# Mutating a nanobody against an integrase DNA-binding domain

The target is an integrase DNA-binding domain-containing protein from Pseudomonadota, possibly just one domain of it. Its site spans several strands and adjoining loops, where lysines and arginines mingle with tyrosines and aliphatic residues.

Target sequence: MLTDTAVRNAKPKDKPYKIADSGGLYLLVKSAGKYWRMDYRYADKRKTLAIGVYPTVTLTAARKKRDEARELLTKEVDPALAKAVNKQVKKHANENTFQAIALE

Starting binder, a 120-residue nanobody: QVQLQESGGGSVQAGGSLRLSCVASGSIISILDVDWYRQAPGKQRELVAGILIDGFTAYGDFVKGRFTISRDNAKNTVYLQMDSLKPEDTAVYYCAALDLRPDEPLKEYWGHGTQVTVSS

Folding the sequences together gives this model.
Amino acid sequence: MLTDTAVRNAKPKDKPYKIADSGGLYLLVKSAGKYWRMDYRYADKRKTLAIGVYPTVTLTAARKKRDEARELLTKEVDPALAKAVNKQVKKHANENTFQAIALE
Amino acid sequence: QVQLQESGGGSVQAGGSLRLSCVASGSIISILDVDWYRQAPGKQRELVAGILIDGFTAYGDFVKGRFTISRDNAKNTVYLQMDSLKPEDTAVYYCAALDLRPDEPLKEYWGHGTQVTVSS
């Protein structure tokens, strides 16, 4: 399992690399930055969920997002699809709010 | 095999604009993390911008709002819009992609680069 110190001290190498935590969560280390990903299986396919960017998303927050995604999987919901739907719903809600204000 | 082809480089005057394109083949751009890097002669390669598979974008500190990365899934292309160009932006610009499929070895793919030259 990762520690806060291990995450903070991870440095880019010549090639991108992964540092595993648990439950499919890992830190992807690239010259561009450190990114939280979660490998999982859904409908007999292996997939990867983008969780967030360190340090904006901390180790604790990444683990919480992993656990939320794992809960969706127990309900046979693809976390990647759920994430995409929620983003679209939020966009439409914001647009409707701005439109209502503009019409006043 | 994923192949990346950059285009859109060239010479412009300071203050001008260019739009770089990175077209992917052999894979779908939406399952790749795509980054733009640059390297000037005698300098280390540095991140310009990146776009993640979920659409999150990141920029190098030197960009300061002048560049915008975007993705067009229908054209399998990532763009870098570069505005307010400075002579310091003169470099070879590279598109790099990281394939995140768990069933494959972690693989990084690089384009051949496109030259950007900004005259004072």

All structures and outcomes here are model predictions, not experimental measurements. Numbering is sequential along each chain, rather than by an antibody scheme. Every mutation is in the binder, and each mutant is compared with the parent, the best design so far.

## p.Leu106Phe

Problem: Before I order p.Leu106Phe, tell me: does it hurt predicted binding?

Solution: No, predicted binding improves, and this mutant becomes the parent. In CDR3, Phe106 keeps leucine's contacts with target Pro16, Tyr17 and Lys18 and also reaches Leu28. The larger ring plausibly covers more nonpolar surface.

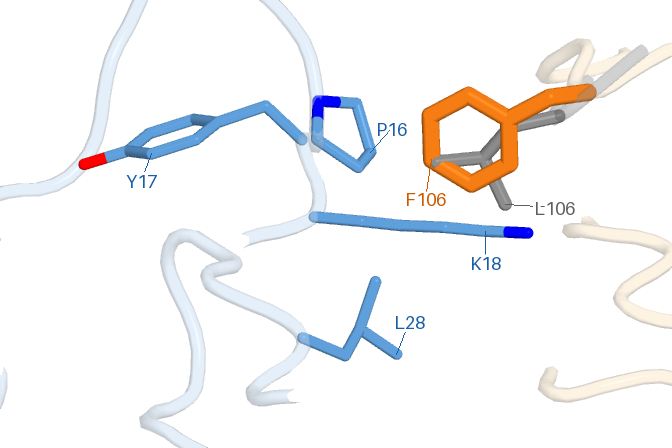
Binder p.Leu106Phe, old side chain gray and new orange, with target Pro16, Tyr17, Lys18 and Leu28 in blue. In every panel, a dashed line is a polar contact in that particular model; some don't hold up in repeat predictions, and the text doesn't count them.

## p.Ala58Tyr/p.Leu100Ser/p.Pro102Tyr

Problem: Does p.Ala58Tyr/p.Leu100Ser/p.Pro102Tyr improve predicted binding, or is it a liability?

Solution: It improves predicted binding, and all three mutations carry forward. In CDR2, Ala58 only grazes target Ala32 and Tyr35, whereas Tyr58 rests against both and hydrogen-bonds to Lys30. In CDR3, Ser100 trades leucine's contact with target Leu28 for hydrogen bonds to Tyr26 and Arg37. Tyr102 keeps target Arg46 but loses Asp39 and Lys47. The new hydrogen bonds may drive the gain, though this mutant cannot apportion credit.

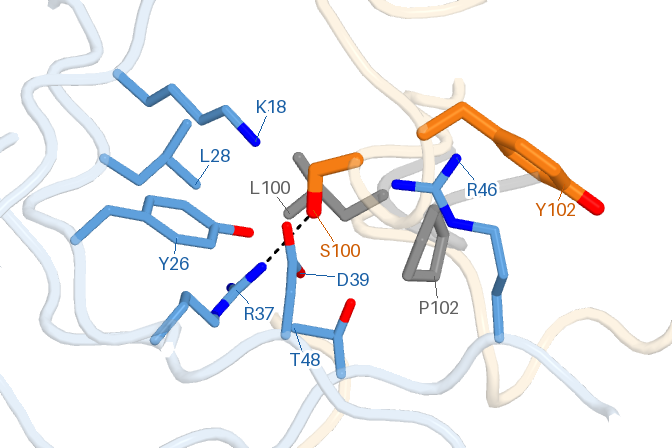
p.Leu100Ser/p.Pro102Tyr with target Tyr26, Leu28, Arg37, Asp39 and Arg46.

## p.Ile31Asp/p.Phe56Arg/p.Phe106Pro

Problem: May I ask whether p.Ile31Asp/p.Phe56Arg/p.Phe106Pro is bad news for modelled binding?

Solution: No, the prediction is good news, making this the parent. CDR1 position 31 has no lasting contact before or after. In CDR2, Arg56 keeps target Val53 but loses Tyr35. Pro106 keeps target Pro16, Tyr17 and Lys18 and gives up Leu28, which binder Leu98 now touches. Binder Asp33 gains a salt bridge to target Lys30. Proline may stiffen CDR3, but its effect is not isolated.

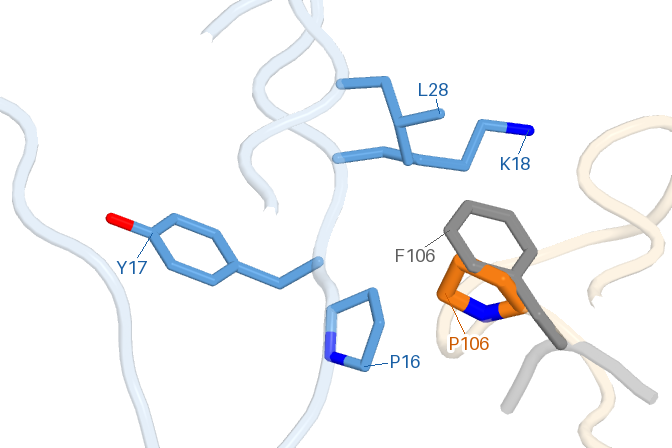
p.Phe106Pro with target Pro16, Tyr17, Lys18 and Leu28.

## p.Asp35Trp/p.Asp54Leu/p.Arg101Ser

Problem: Predict the consequence of p.Asp35Trp/p.Asp54Leu/p.Arg101Ser for target engagement.

Solution: Predicted engagement is far weaker, with no reliable placement, so the parent stays. In the parent, CDR1's Asp35 forms a salt bridge with target Lys30, CDR2's Asp54 touches Ala50, and CDR3's Arg101 lies against Lys47 and Thr48. Removing two acids facing a basic site is a plausible cause.

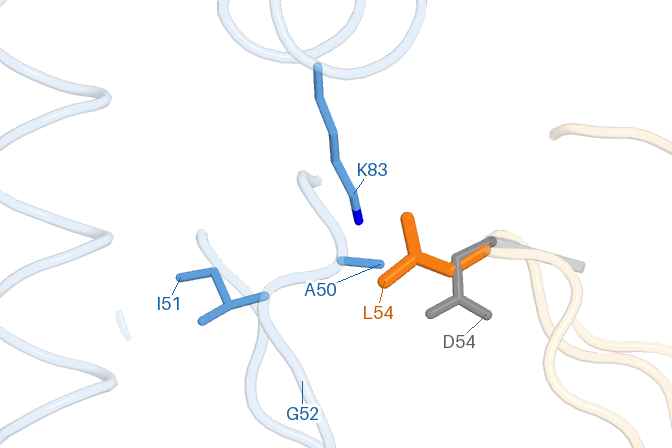
p.Asp54Leu, overlaid on the parent's pose, with target Ala50 and Lys83.

## p.Arg101Leu

Problem: Should I expect p.Arg101Leu to leave binding intact, or change it?

Solution: Expect it to stay about the same, so the mutation is not kept. Leu101 retains target Lys47 and Thr48 and adds Asp39 and Arg46. Arginine's charge seems dispensable here, and extra contacts need not bring a gain.

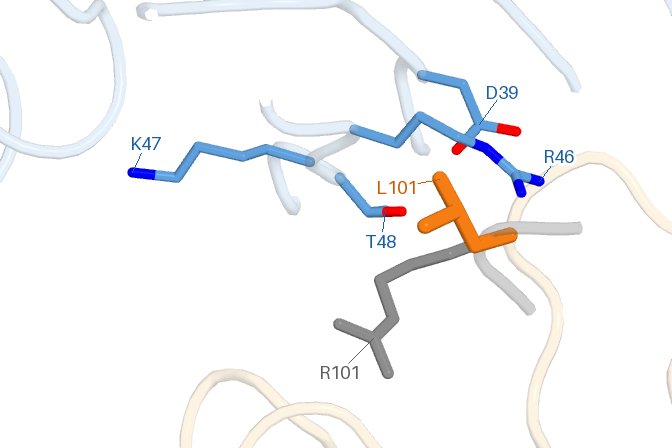
p.Arg101Leu with target Asp39, Arg46, Lys47 and Thr48.

## p.Ser100Tyr

Problem: Before p.Ser100Tyr goes on the order sheet, does it hurt predicted binding?

Solution: Yes, predicted binding suffers badly, and serine stays. The parent's Ser100 hydrogen-bonds to target Lys18, Tyr26 and Arg37 and touches Leu28. Tyrosine keeps only the Leu28 contact. It too has a hydroxyl, but its ring probably holds that group too far out to serve the same partners.

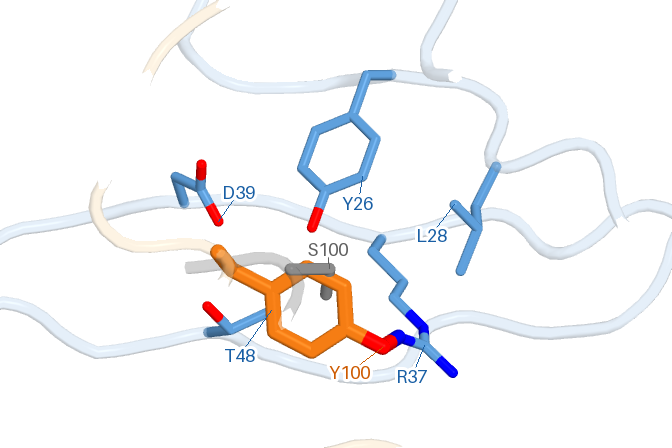
p.Ser100Tyr with target Tyr26, Leu28 and Arg37.

## p.Asp35Ile/p.Leu98Tyr/p.Tyr102Glu

Problem: Is p.Asp35Ile/p.Leu98Tyr/p.Tyr102Glu a predicted improvement or a liability?

Solution: It is a severe predicted liability and is discarded. The binder docks differently: Ile35 cannot form the salt bridge to target Lys30, and CDR3's Tyr98 meets Leu81 and Ala84 instead of Pro16, Leu28 and Lys30. Position 102 makes only glancing contact either way. Lost charge pairing and added bulk may both disfavor the original placement.

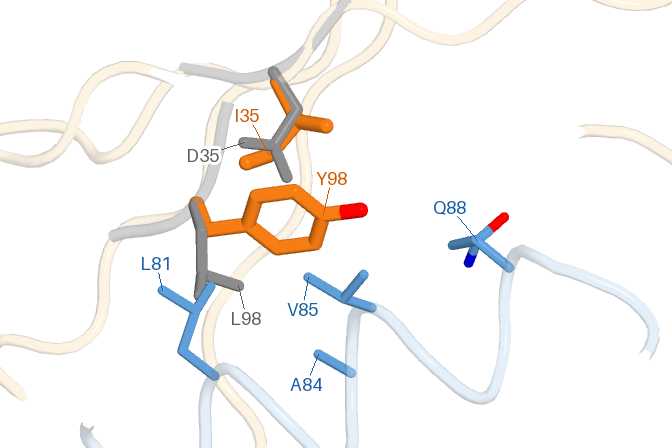
p.Leu98Tyr/p.Asp35Ile with target Leu81, Ala84 and Val85, the parent overlaid on the new pose.

## p.Asp54Ile

Problem: Would p.Asp54Ile be bad news for modelled binding?

Solution: Yes, the prediction is very bad news, and aspartate stays. Both side chains touch target Ala50, so contacts do not explain the drop. Charge may matter, since Asp54 pairs with target Lys83 in the starting design, or aspartate may support CDR2's shape.

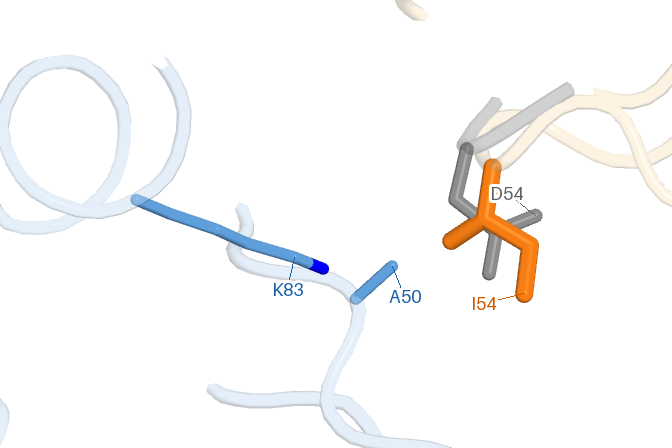
p.Asp54Ile with target Ala50 and Lys83.

## p.Ile53Leu/p.Asp54Lys

Problem: Predict how p.Ile53Leu/p.Asp54Lys affects target engagement.

Solution: Predicted engagement is much weaker, and neither mutation is kept. The binder shifts, CDR2 position 53 loses target Arg37 and Ala50, and position 54 loses Ala50. Binder Ser100 also loses its bond to target Arg37. Reversing a charge near a basic surface is suspect, though leucine's different branching may contribute.

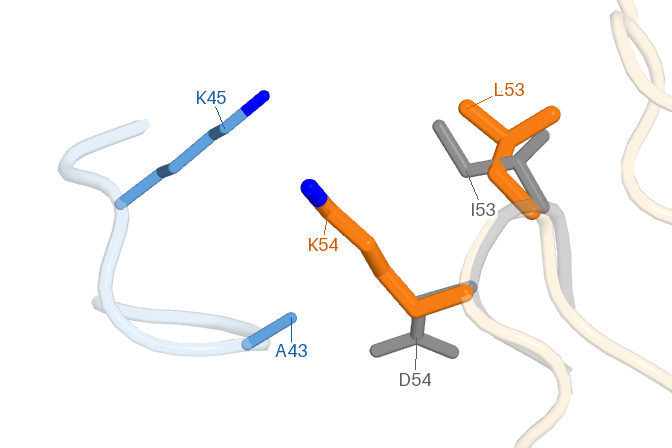
p.Ile53Leu/p.Asp54Lys with target Ala43 and Lys45, the parent overlaid on the new pose.

## p.Ser100Phe

Problem: Should I expect p.Ser100Phe to preserve binding, or change it?

Solution: Expect a change for the worse, so serine stays. Phe100 touches target Pro16, Lys18 and Leu28 and keeps the backbone bond to Lys18, but loses the bonds to Tyr26 and Arg37. Binder Leu98 also loses target Leu28 and Lys30, suggesting that the ring crowds its neighbor.

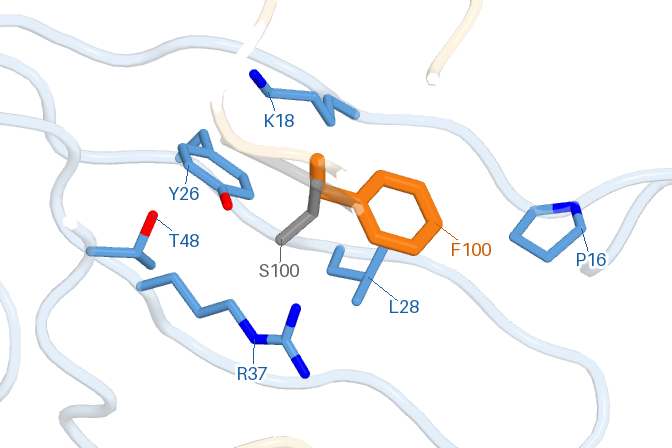
p.Ser100Phe with target Pro16, Lys18, Tyr26, Leu28 and Arg37.

## p.Tyr58Phe

Problem: Before I order p.Tyr58Phe, does it harm predicted binding?

Solution: Yes, predicted binding suffers, and tyrosine stays. Phenylalanine still rests against target Ala32 but cannot hydrogen-bond to Lys30. Because only the hydroxyl is removed, this is good evidence that the bond matters.

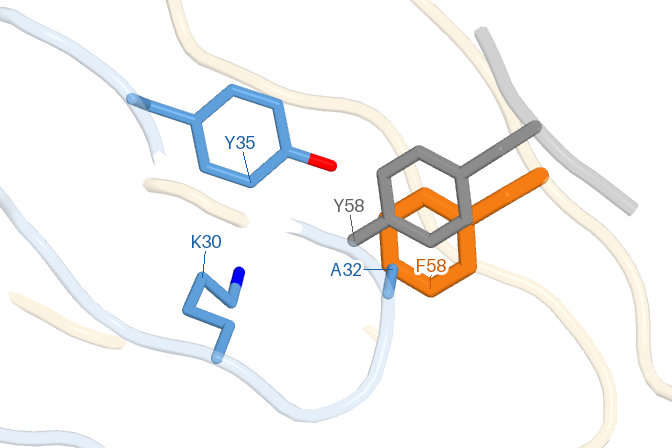
p.Tyr58Phe with target Lys30, Ala32 and Tyr35.

## p.Tyr58Leu/p.Arg101Ile

Problem: Does p.Tyr58Leu/p.Arg101Ile improve predicted binding, or is it a liability?

Solution: It is a major predicted liability, with no dependable docking, and is dropped. Leu58 lacks the hydroxyl that bonds to target Lys30 and the ring that meets Ala32. Since position 101 tolerates leucine beside target Lys47 and Thr48, position 58 is the likelier cause, although isoleucine is untested alone.

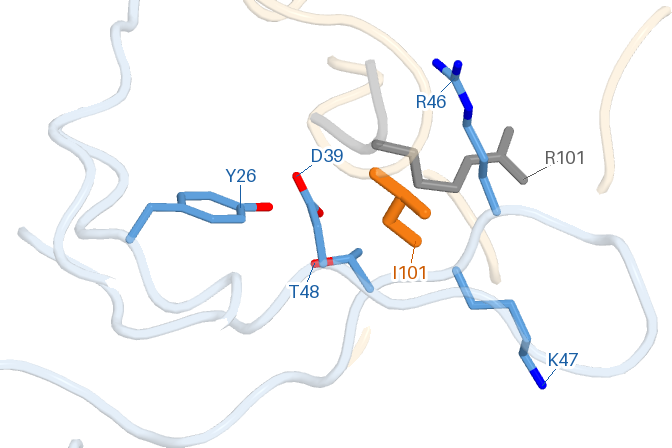
p.Arg101Ile, overlaid on the parent's pose, with target Arg46, Lys47 and Thr48.

## p.Asp35Pro/p.Ser100Arg

Problem: May I ask whether p.Asp35Pro/p.Ser100Arg bodes ill for modelled binding?

Solution: Yes, modelled binding is far worse, with no credible arrangement, and the parent stands. Proline removes the acid that pairs with target Lys30 and may distort the binder's backbone. Arginine puts bulk and positive charge where serine bonds to target Arg37. Either could suffice.

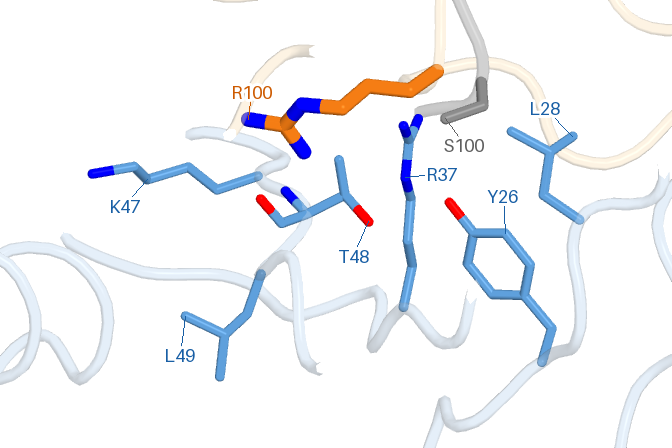
p.Ser100Arg, overlaid on the parent's pose, with target Tyr26, Leu28 and Arg37.

## p.Asp33Glu/p.Ser100Lys/p.Pro106Ala

Problem: Predict the consequence of p.Asp33Glu/p.Ser100Lys/p.Pro106Ala for engagement.

Solution: Predicted engagement falls sharply, the placement is uncertain, and nothing carries forward. Glu33 lengthens the CDR1 acid that bridges target Lys30 and Arg37, while Ala106 offers less surface to Pro16, Tyr17 and Lys18. Lys100 fits the pattern of large residues faring poorly in serine's place, but shares the suspicion.

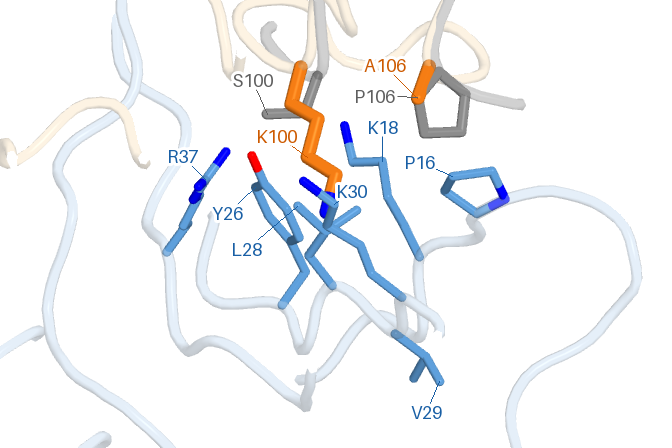
p.Ser100Lys/p.Pro106Ala, overlaid on the parent's pose, with target Pro16, Lys18, Tyr26 and Arg37.

## p.Asp33Gln/p.Asp54Trp/p.Tyr58Phe

Problem: Should I expect p.Asp33Gln/p.Asp54Trp/p.Tyr58Phe to leave binding intact?

Solution: Expect it to become far worse, with no trustworthy pose, so the parent remains. Gln33 lacks the charge for salt bridges to target Lys30 and Arg37, and Trp54 replaces a small acid beside Ala50. Phe58 is already unfavorable alone, and the other mutations probably deepen the loss.

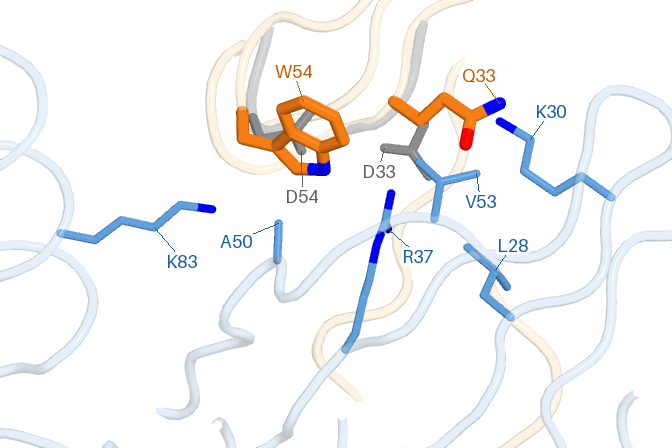
p.Asp33Gln/p.Asp54Trp, overlaid on the parent's pose, with target Lys30, Arg37, Ala50 and Lys83.

## p.Asp35Glu/p.Arg56Phe/p.Arg101Glu

Problem: Before I order p.Asp35Glu/p.Arg56Phe/p.Arg101Glu, tell me: does it hurt predicted binding?

Solution: Yes, predicted binding suffers greatly, and the mutant is set aside. Glu35 keeps the salt bridge to target Lys30, and Phe56 regains Tyr35. Glu101, however, leaves target Lys47 and Thr48 for a backbone bond to Lys18, while binder Ser100 loses a bond to target Tyr26. A rearranged CDR3 may be responsible, so added acid is no guarantee of improvement.

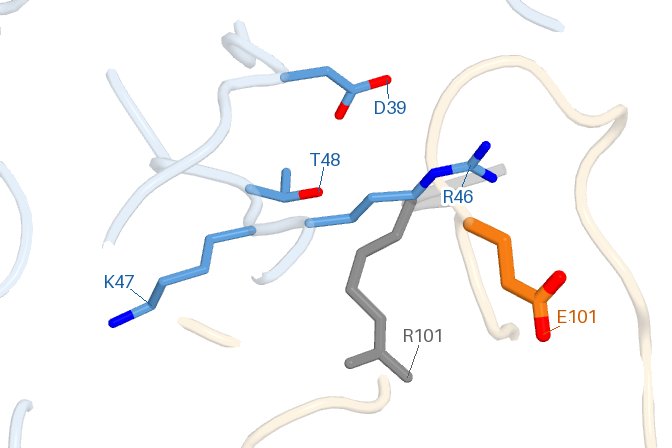
p.Arg101Glu with target Asp39, Arg46, Lys47 and Thr48.

## p.Leu52Arg/p.Arg56Gln/p.Glu104Tyr

Problem: Is p.Leu52Arg/p.Arg56Gln/p.Glu104Tyr a predicted gain or a liability?

Solution: It is a large predicted liability and is not kept. The binder shifts, and CDR2 positions 52 and 56 lose target Tyr35 and Val53, respectively. In CDR3, Tyr104 touches target Lys18 without glutamate's bond to its backbone. A long, charged residue may suit the aromatic contact at position 52 poorly.

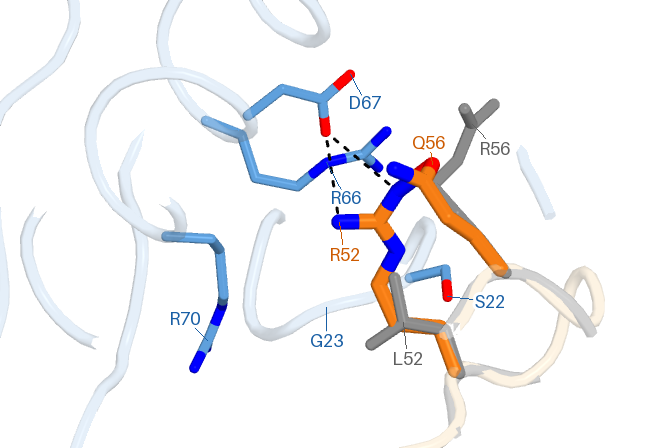
p.Leu52Arg/p.Arg56Gln with target Ser22, Arg66, Asp67 and Arg70, the parent overlaid on the new pose.

## p.Leu52Arg/p.Arg56Val/p.Arg101Gln

Problem: Is p.Leu52Arg/p.Arg56Val/p.Arg101Gln bad news for modelled binding?

Solution: Yes, modelled binding is much worse, and the parent stays. Arg52 does reach target Tyr35 here, but Val56 loses Val53 and Gln101 keeps only Thr48. Binder Glu104 and Glu108 lose target Lys18 and Lys15, respectively. Both Arg52 mutants fare badly, but both also replace Arg56, so the cause is unresolved.

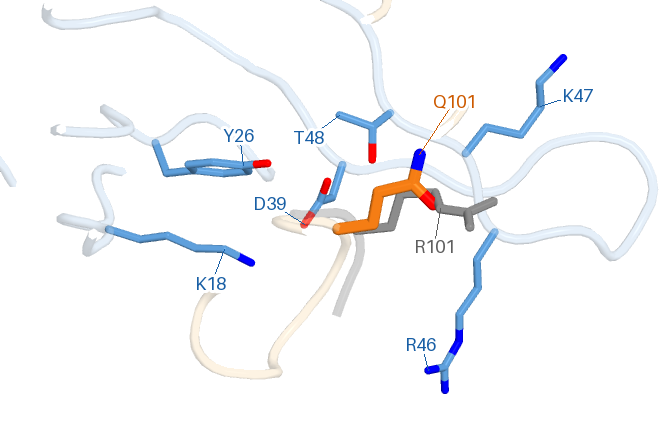
p.Arg101Gln with target Lys18, Lys47 and Thr48.

## p.Leu52Pro/p.Glu104Met

Problem: Predict the consequence of p.Leu52Pro/p.Glu104Met for target engagement.

Solution: Predicted engagement is stronger, and both mutations are kept. Pro52 retains target Tyr35. Met104 lies against target Lys18 without glutamate's backbone bond, and binder Asp54 loses target Ala50. These contacts do not explain the gain. Proline may steady CDR2, or methionine may suit lysine's aliphatic stem.

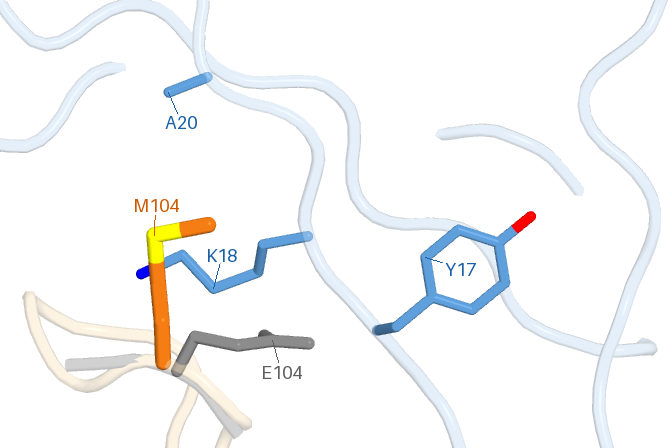
p.Glu104Met with target Tyr17, Lys18 and Ala20.

## The resulting design

The p.Leu52Pro/p.Glu104Met mutant is the best overall, with a confidently modelled interface and predicted binding far better than the starting design's.

Its sequence: QVQLQESGGGSVQAGGSLRLSCVASGSIISDLDVDWYRQAPGKQRELVAGIPIDGRTYYGDFVKGRFTISRDNAKNTVYLQMDSLKPEDTAVYYCAALDSRYDMPPKEYWGHGTQVTVSS

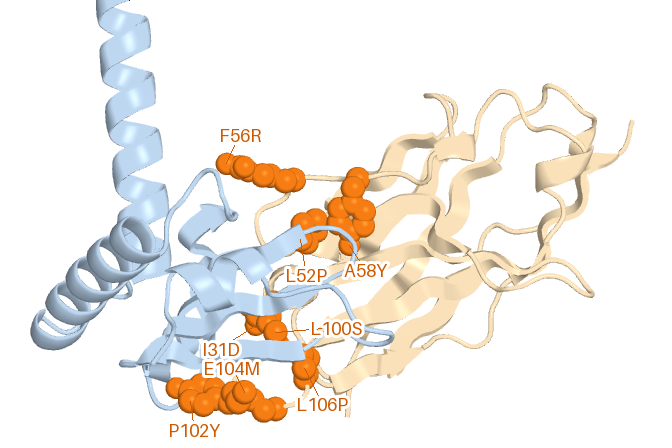
The whole final complex, target pale blue and binder pale orange, with side chains that differ from the start as orange spheres.

## What this target wants

The predictions favor small acids and well-placed hydroxyls facing the target's basic residues. Binder Asp33 bridges target Lys30 and Arg37, Tyr58 hydrogen-bonds to Lys30, and Ser100 bonds to Lys18, Tyr26 and Arg37. Single mutations support keeping binder Tyr58, Ser100 and Asp54, although Asp54 has no clear final contact. Evidence for the binder's Asp33 and Asp35 comes only from combined mutations.

Around these, the models favor compact nonpolar residues: binder Pro52 against target Tyr35, Ile53 against Arg37 and Ala50, Leu98 against Pro16 and Leu28, and Pro106 against Pro16, Tyr17 and Lys18. Binder Met104 and the backbone of Asp103 also engage target Lys18, while binder Tyr102 hydrogen-bonds to target Asp39, Tyr40 and Arg41. Binder position 101 accepts arginine or leucine.

In the binder, the predictions argue against bulk at position 100, losing the hydroxyl at 58, replacing the acid at 54 and, less certainly, removing the CDR1 acids or placing arginine at 52.